User: What chemical problem does this site on the DUF6973 domain-containing protein from a Flavobacteriaceae bacterium pose?

The target sequence is MKASKETMRICDSHFGKLHHRNGKENAFRHALWNLKICEKCQKTLKISQKSSKWAEKVTNLYENVTKNESLEDAMDLHNNSVGRMLFLTISGLKMAKKVDILLKMMQKAVKITKMEELQSLKDQLVYISD

The starting 81-residue minibinder is QDEDDFFGDFDEDEARAALDFFVETFGDFRDDDDDLSEDDVYNLLDIFIGLFFDFENEEERLRLLEGLFREFRREFFGESQ

Co-folded model of the target and the binder:
């Protein structure tokens, strides 16, 4: 099953339709999406840094094509990078445990109103509305 | 808003644009002196199209994937090393 489809299935199971909005659930979805892309790529690329780099390029391309609001784009890119950071820093855990970690990070997500707030929140999920 | 509104009815022009984006991304990896097999490229392309397209069924997905992979092979693996 593809990383995007698996991410959506997990999110639908936990949140129903809420993860399609700009709240904490959306932040979780973007991080999980990037985490799963990294893990799928690693089966092919073998090297964690290359897998994270590929995931970054592909998800950045996706965000550029979908043309969101400026703050929303910055939020999505930020939460994507949090998922890749988790991939790089946590190894040897099953995906279910990584999902549990992300759920805890979602509960602690920080509401932002300005892009400049992102620089102090590099290892935290962020959201702009409930 | 999701991908369905933008990529719902893809055609050859949309597929070619997606391939051009993939080739641009893949070229960056080749600058790192990595050799990817055809299977590796197929898997990466599969991940890539899952980001940009939404499919009604597996047959539609495989048709796009194999079409794009055939075009990629013509452009990249048809050349001598």
């Amino acid at each position: 099953m593809k990383a995007s489809k698996e991410t959506m299935r997990i999110c639908d199971s936990h949140f129903g339709k809420l993860h399609h909005r700009n709240g904490k659930e959306n932040a979780f979805r973007h991080a999980l999406w990037n985490l799963k892309i990294c893990e799928k790529c690693q089966k092919t690329l073998k090297i964690s840094q290359k897998s994270s780099k590929w995931a970054e390029k592909v998800t950045n391309l996706y965000e550029n094509v979908t043309k969101n609001e400026s703050l929303e784009d910055a939020m999505d890119l930020h939460n994507n990078s949090v998922g890749r950071m988790l991939f790089l820093t946590i190894s040897g855990l099953k995906m279910a445990k990584k999902v549990d970690i992300l759920l805890k990070m979602m509960q602690k997500a920080v509401k932002i109103t300005k892009m400049e707030e992102l620089q102090s929140l590099k290892d935290q999920l962020v959201y702009i509305s409930d | 808003q999701d991908e369905d509104d933008f990529f719902g009815d893809f055609d050859e022009d949309e597929a070619r644009a997606a391939l051009d984006f993939f080739v641009e991304t893949f070229g960056d990896f080749r600058d790192d002196d990595d050799d990817l097999s055809e299977d590796d490229v197929y898997n990466l392309l599969d991940i890539f199209i899952g980001l940009f397209f939404d499919f009604e069924n597996e047959e539609e997905r495989l048709r796009l994937l194999e079409g794009l992979f055939r075009e990629f092979r013509r452009e990249f693996f048809g050349e001598s090393q």

Advisor: The site is helical and mixes aromatic and aliphatic side chains with lysines, so a binder has to cover greasy surface while accommodating positive charge. The starting design has no reliable pose on it. All structures here are models, and every effect on binding is a prediction drawn from them.

User: What does F21Q do in the binder's first helix?

Advisor: F21 has no dependable contacts to begin with. The edit is predicted to be strongly advantageous, making this the best design so far. A pose emerges with Q21 against target L61, though that contact alone hardly explains the gain.

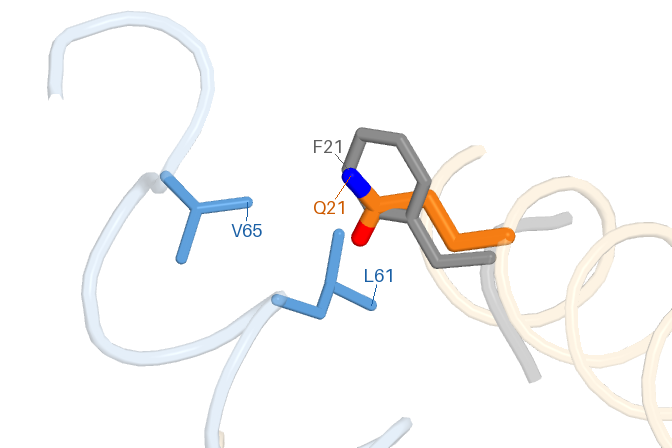
F21Q beside target L61 and V65, with the old side chain gray, the new one orange and target residues blue. Only one of the repeated predictions is pictured each time, with dashes for its possible hydrogen bonds; the text goes by what most predictions agree on, which may be fewer bonds.

User: And D34H+F52M?

Advisor: Binder loop residue D34 forms a salt bridge with target K50, while F52, in the second helix, rests on target L61 and Y62. Predicted affinity decreases sharply. M52 keeps both partners, but H34 has no steady contact and the pose shifts. The lost bridge may matter, though this candidate cannot separate the edits.

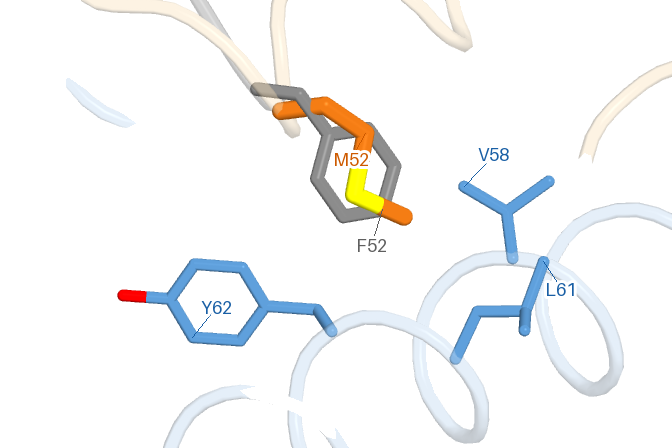
F52M with target V58, L61 and Y62.

User: What about L44E, in the second helix?

Advisor: Binder L44 lies against target L45 and W54. The candidate is heavily disfavored by the calculation. No reliable pose remains, probably because a carboxylate is costly to bury between nonpolar groups.

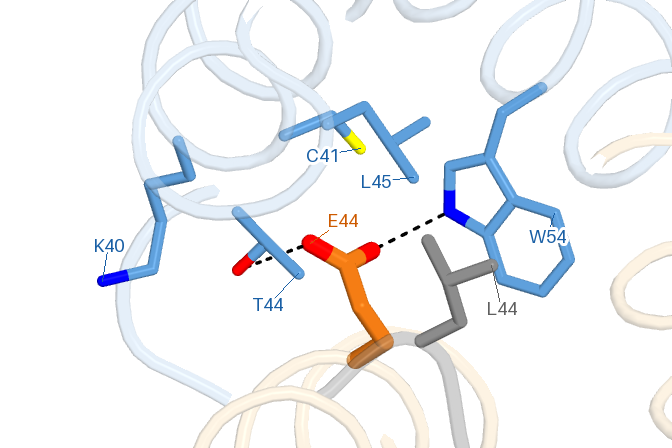
L44E with target T44, L45 and W54.

User: How does I47T fare?

Advisor: I47, on the same helix, touches target K40 and C41. The candidate underperforms in silico. T47 keeps both contacts and hydrogen-bonds to target W54, but binder F26 loses that tryptophan. The new bond apparently cannot repay the lost nonpolar bulk.

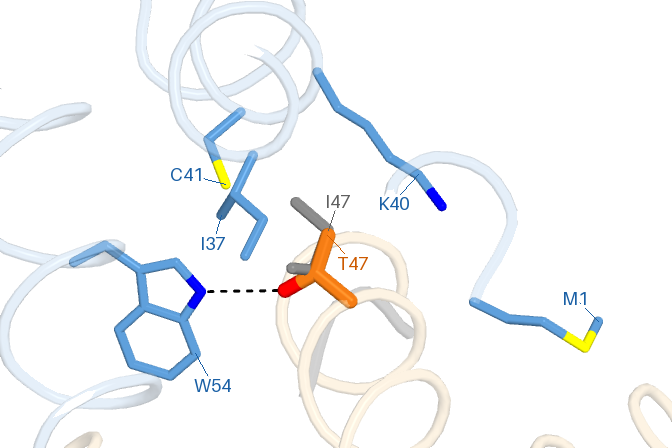
I47T with target K40, C41 and W54.

User: What happens with F29K?

Advisor: F29, in the first helix, contacts target L45, K50, K53, W54 and K57, with a backbone hydrogen bond to K53. The edit is predicted to be severely damaging. The pose becomes uncertain, plausibly because a ring suits the lysines' carbon stems while another positive charge repels their tips.

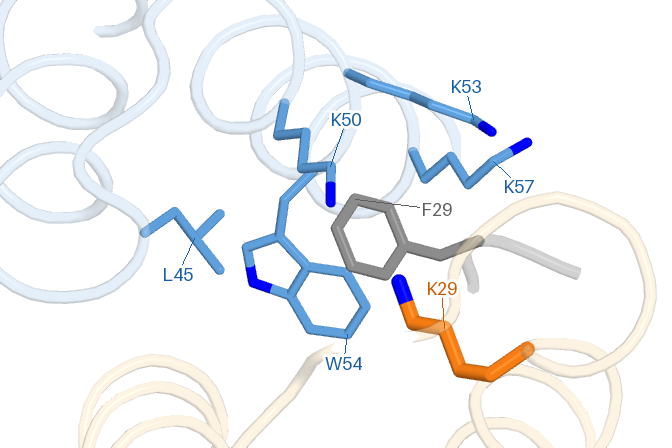
F29K overlaid on the earlier design's pose, with target L45, K50, K53, W54 and K57.

User: And D40S?

Advisor: Binder D40, in the second helix, leans on target T44. The edit is predicted to be tolerated, with no real gain, and is not kept. Serine only grazes T44, suggesting that this contact contributes little.

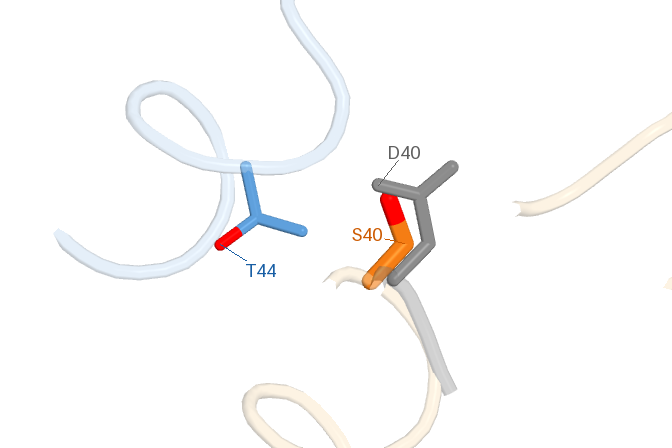
D40S with target T44.

User: What does L44D do?

Advisor: It replaces the leucine lying on target L45 and W54. The candidate is far inferior by the score. As with glutamate, no convincing pose forms, so shortening the acid does not seem to relieve the mismatch.

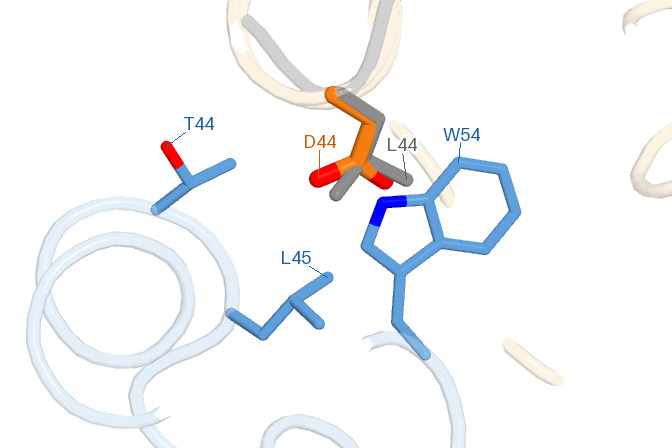
L44D overlaid on the earlier design's pose, with target T44, L45 and W54.

User: How about I47V?

Advisor: This trims one carbon from the isoleucine on target K40 and C41. Predicted affinity decreases steeply, and the pose is no longer dependable. Both shorter residues lose ground, so reach probably matters; threonine's hydrogen bond may have softened its loss.

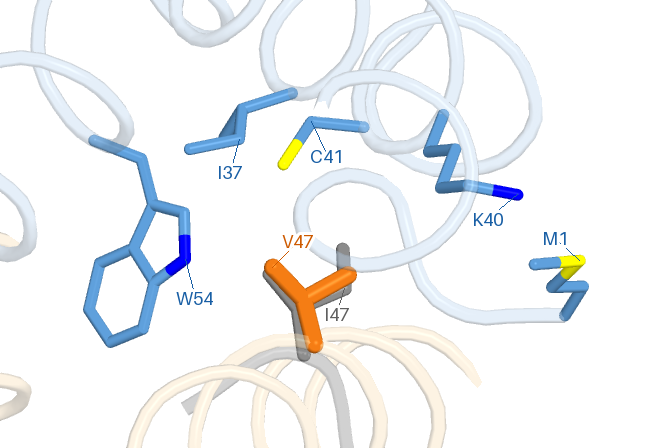
I47V with target K40, C41 and W54.

User: What does F52M do alone?

Advisor: F52 sits on target L61 and Y62. The candidate outperforms in silico and becomes the best design so far. M52 only brushes Y62, while binder T25 gains contact with L61, so a flexible chain may let the helices settle better. This also implicates D34H in the earlier pair's decline.

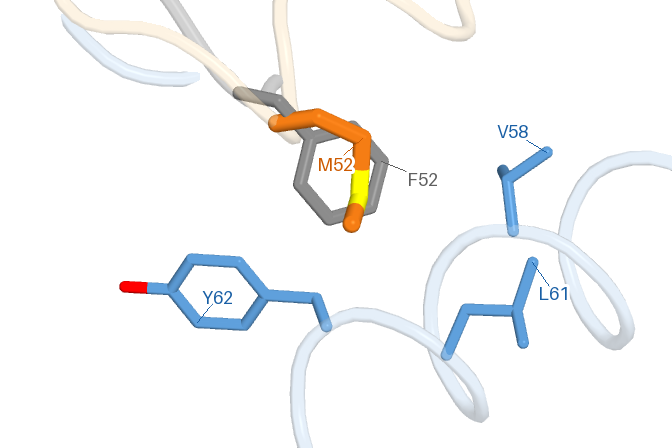
F52M with target V58, L61 and Y62.

User: And L51F?

Advisor: L51, in the second helix, nestles among target M1, W33, I37 and V58. The calculation strongly disfavors the edit. F51 leaves M1 and reaches target T59 and Y62, but the ring is probably too bulky to fit comfortably.

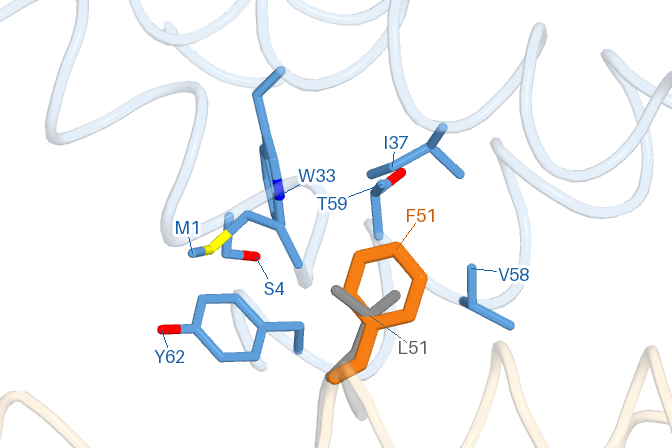
L51F with target W33, I37, V58, T59 and Y62.

User: What about L44T?

Advisor: Binder L44 still covers target L45 and W54. The candidate badly underperforms in silico, without a trustworthy pose. Threonine is neutral, so charge cannot be the whole story: this position seems to need leucine's nonpolar bulk.

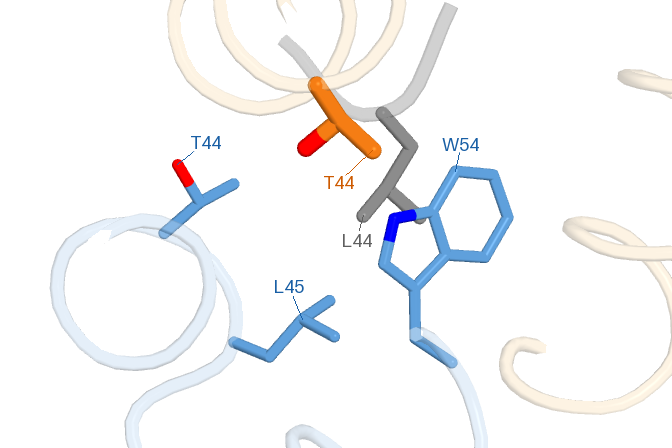
L44T with target T44, L45 and W54.

User: How does D32E+L51V fare?

Advisor: Binder loop residue D32 has no steady partner, and L51 touches target M1, W33, I37 and V58. Predicted affinity increases, and both edits enter the best design so far. E32 stays unengaged, V51 trades M1 for target Y62, and binder L44 gains a backbone hydrogen bond with target W54. Valine may allow closer seating, but neither edit can be credited alone.

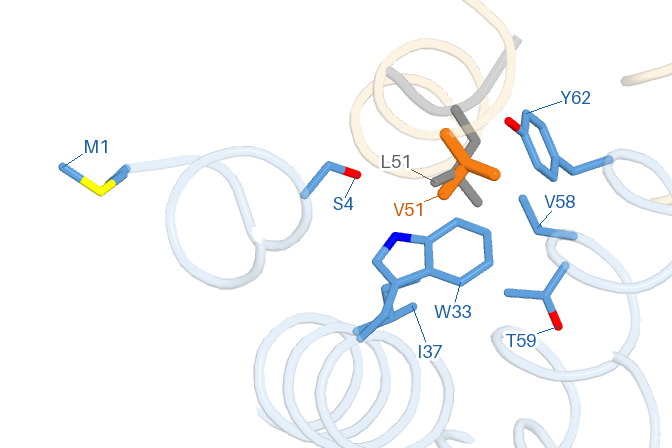
L51V with target W33, I37, V58 and Y62.

User: And D34K?

Advisor: D34 pairs with target K50. The candidate is inferior by the score. K34 scarcely meets K50, and binder D28 loses its salt bridge to target K57. Histidine also gave up the K50 bridge, so negative charge seems useful here.

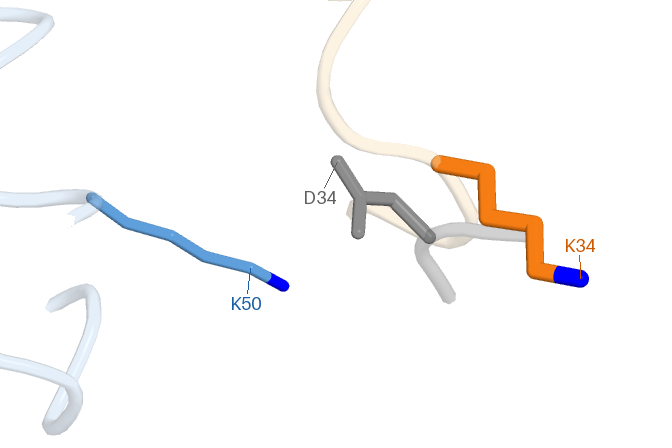
D34K with target K50.

User: What happens with M52Q?

Advisor: In the current model, M52 contacts target L61 and Y62. Predicted affinity is essentially unchanged, so methionine stays. Q52 keeps both contacts and hydrogen-bonds to the backbone of target V58, perhaps offsetting the cost of burying an amide.

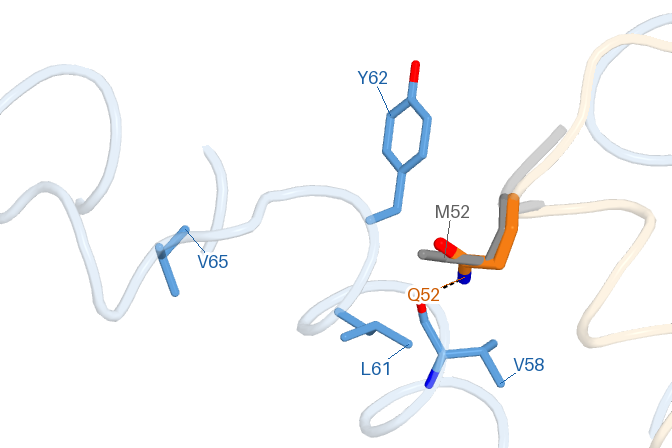
M52Q with target V58, L61 and Y62.

User: What about R61Q, in the third helix?

Advisor: Binder R61 has no lasting target contact. The calculation is indifferent, and the edit is not adopted. Q61 touches target M1 and hydrogen-bonds to its backbone, but a chain end may be too mobile to offer much.

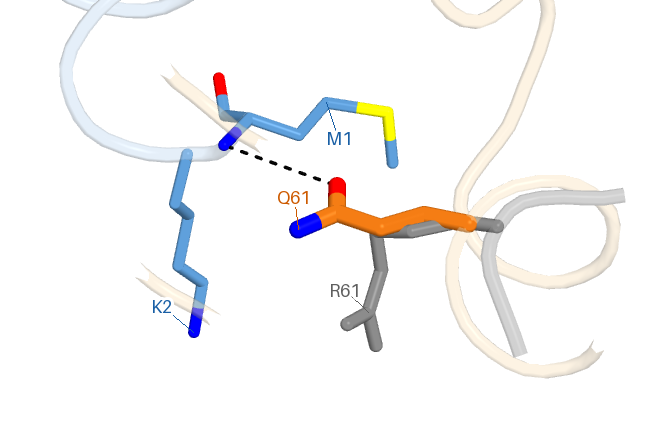
R61Q with target M1 and K2.

User: And R61Y?

Advisor: It replaces the same unengaged arginine. The candidate is level by the score, so arginine remains. Y61 lies on target M1, again suggesting a peripheral contact.

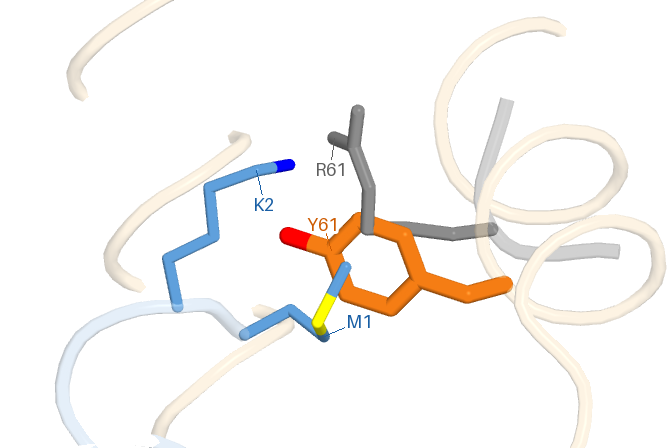
R61Y with target M1 and K2.

User: What does V51R do?

Advisor: V51 sits among target W33, I37, V58 and Y62. The edit is predicted to be highly damaging. R51 hydrogen-bonds to target S4 but loses I37, and binder F48 and M52 lose target V58 and Y62, respectively. A long, charged chain probably crowds this nonpolar hollow.

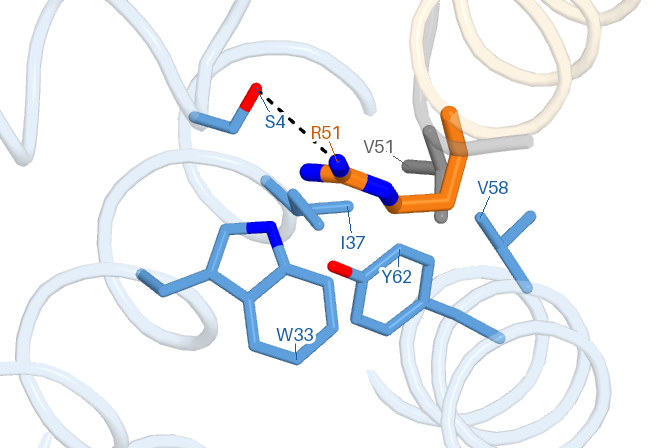
V51R with target S4, W33, I37, V58 and Y62.

User: How about D28Q?

Advisor: D28, in the first helix, forms a salt bridge with target K57. The edit is predicted to be tolerated without benefit and is left out. Q28 only skims target K53 and K57, so this bridge appears dispensable, perhaps because water competes for it.

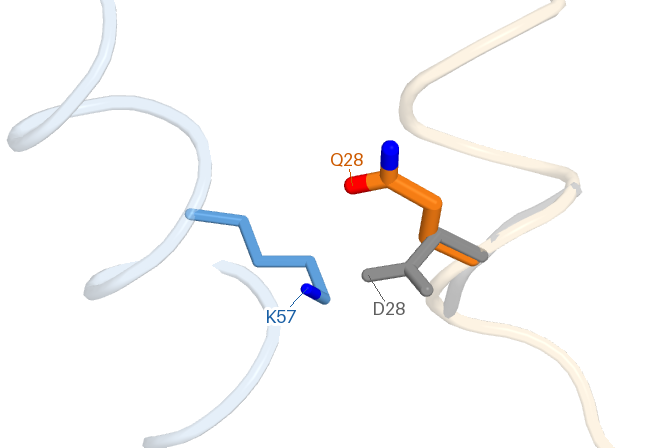
D28Q with target K57.

User: Which design is best overall?

Advisor: The one carrying F21Q+D32E+L51V+F52M, which is far superior to the start by the score and has a confidently predicted interface.

Its sequence is QDEDDFFGDFDEDEARAALDQFVETFGDFRDEDDDLSEDDVYNLLDIFIGVMFDFENEEERLRLLEGLFREFRREFFGESQ

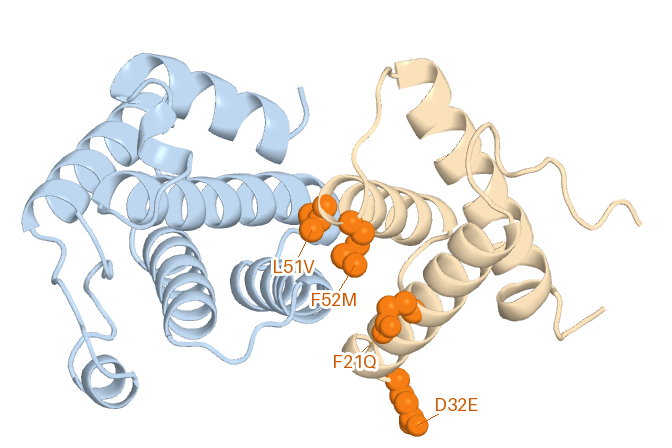
The whole final complex, with the target pale blue, the binder pale orange and side chains that differ from the start as orange spheres.

User: What does this target want from a binder?

Advisor: The predictions favor a closely fitted nonpolar core. Binder F29 and L44 cover target L45 and W54, with F22, T25 and F26 also on that tryptophan. Binder I47 reaches target K40 and C41, F48 meets target V58 and L61, and a modest aliphatic residue at 51 suits target W33, I37, V58 and Y62.

Around that core, they favor glutamine over phenylalanine at binder position 21, flexible methionine or glutamine at 52, and aspartate at 34 facing target K50. Binder positions 28, 40 and 61 appear permissive.

The calculations argue against lysine at binder position 29 or 34, acidic or small polar residues at 44, shortening 47, and bulky side chains at 51. An added hydrogen bond is not predicted to make up for a poorer fit in the core.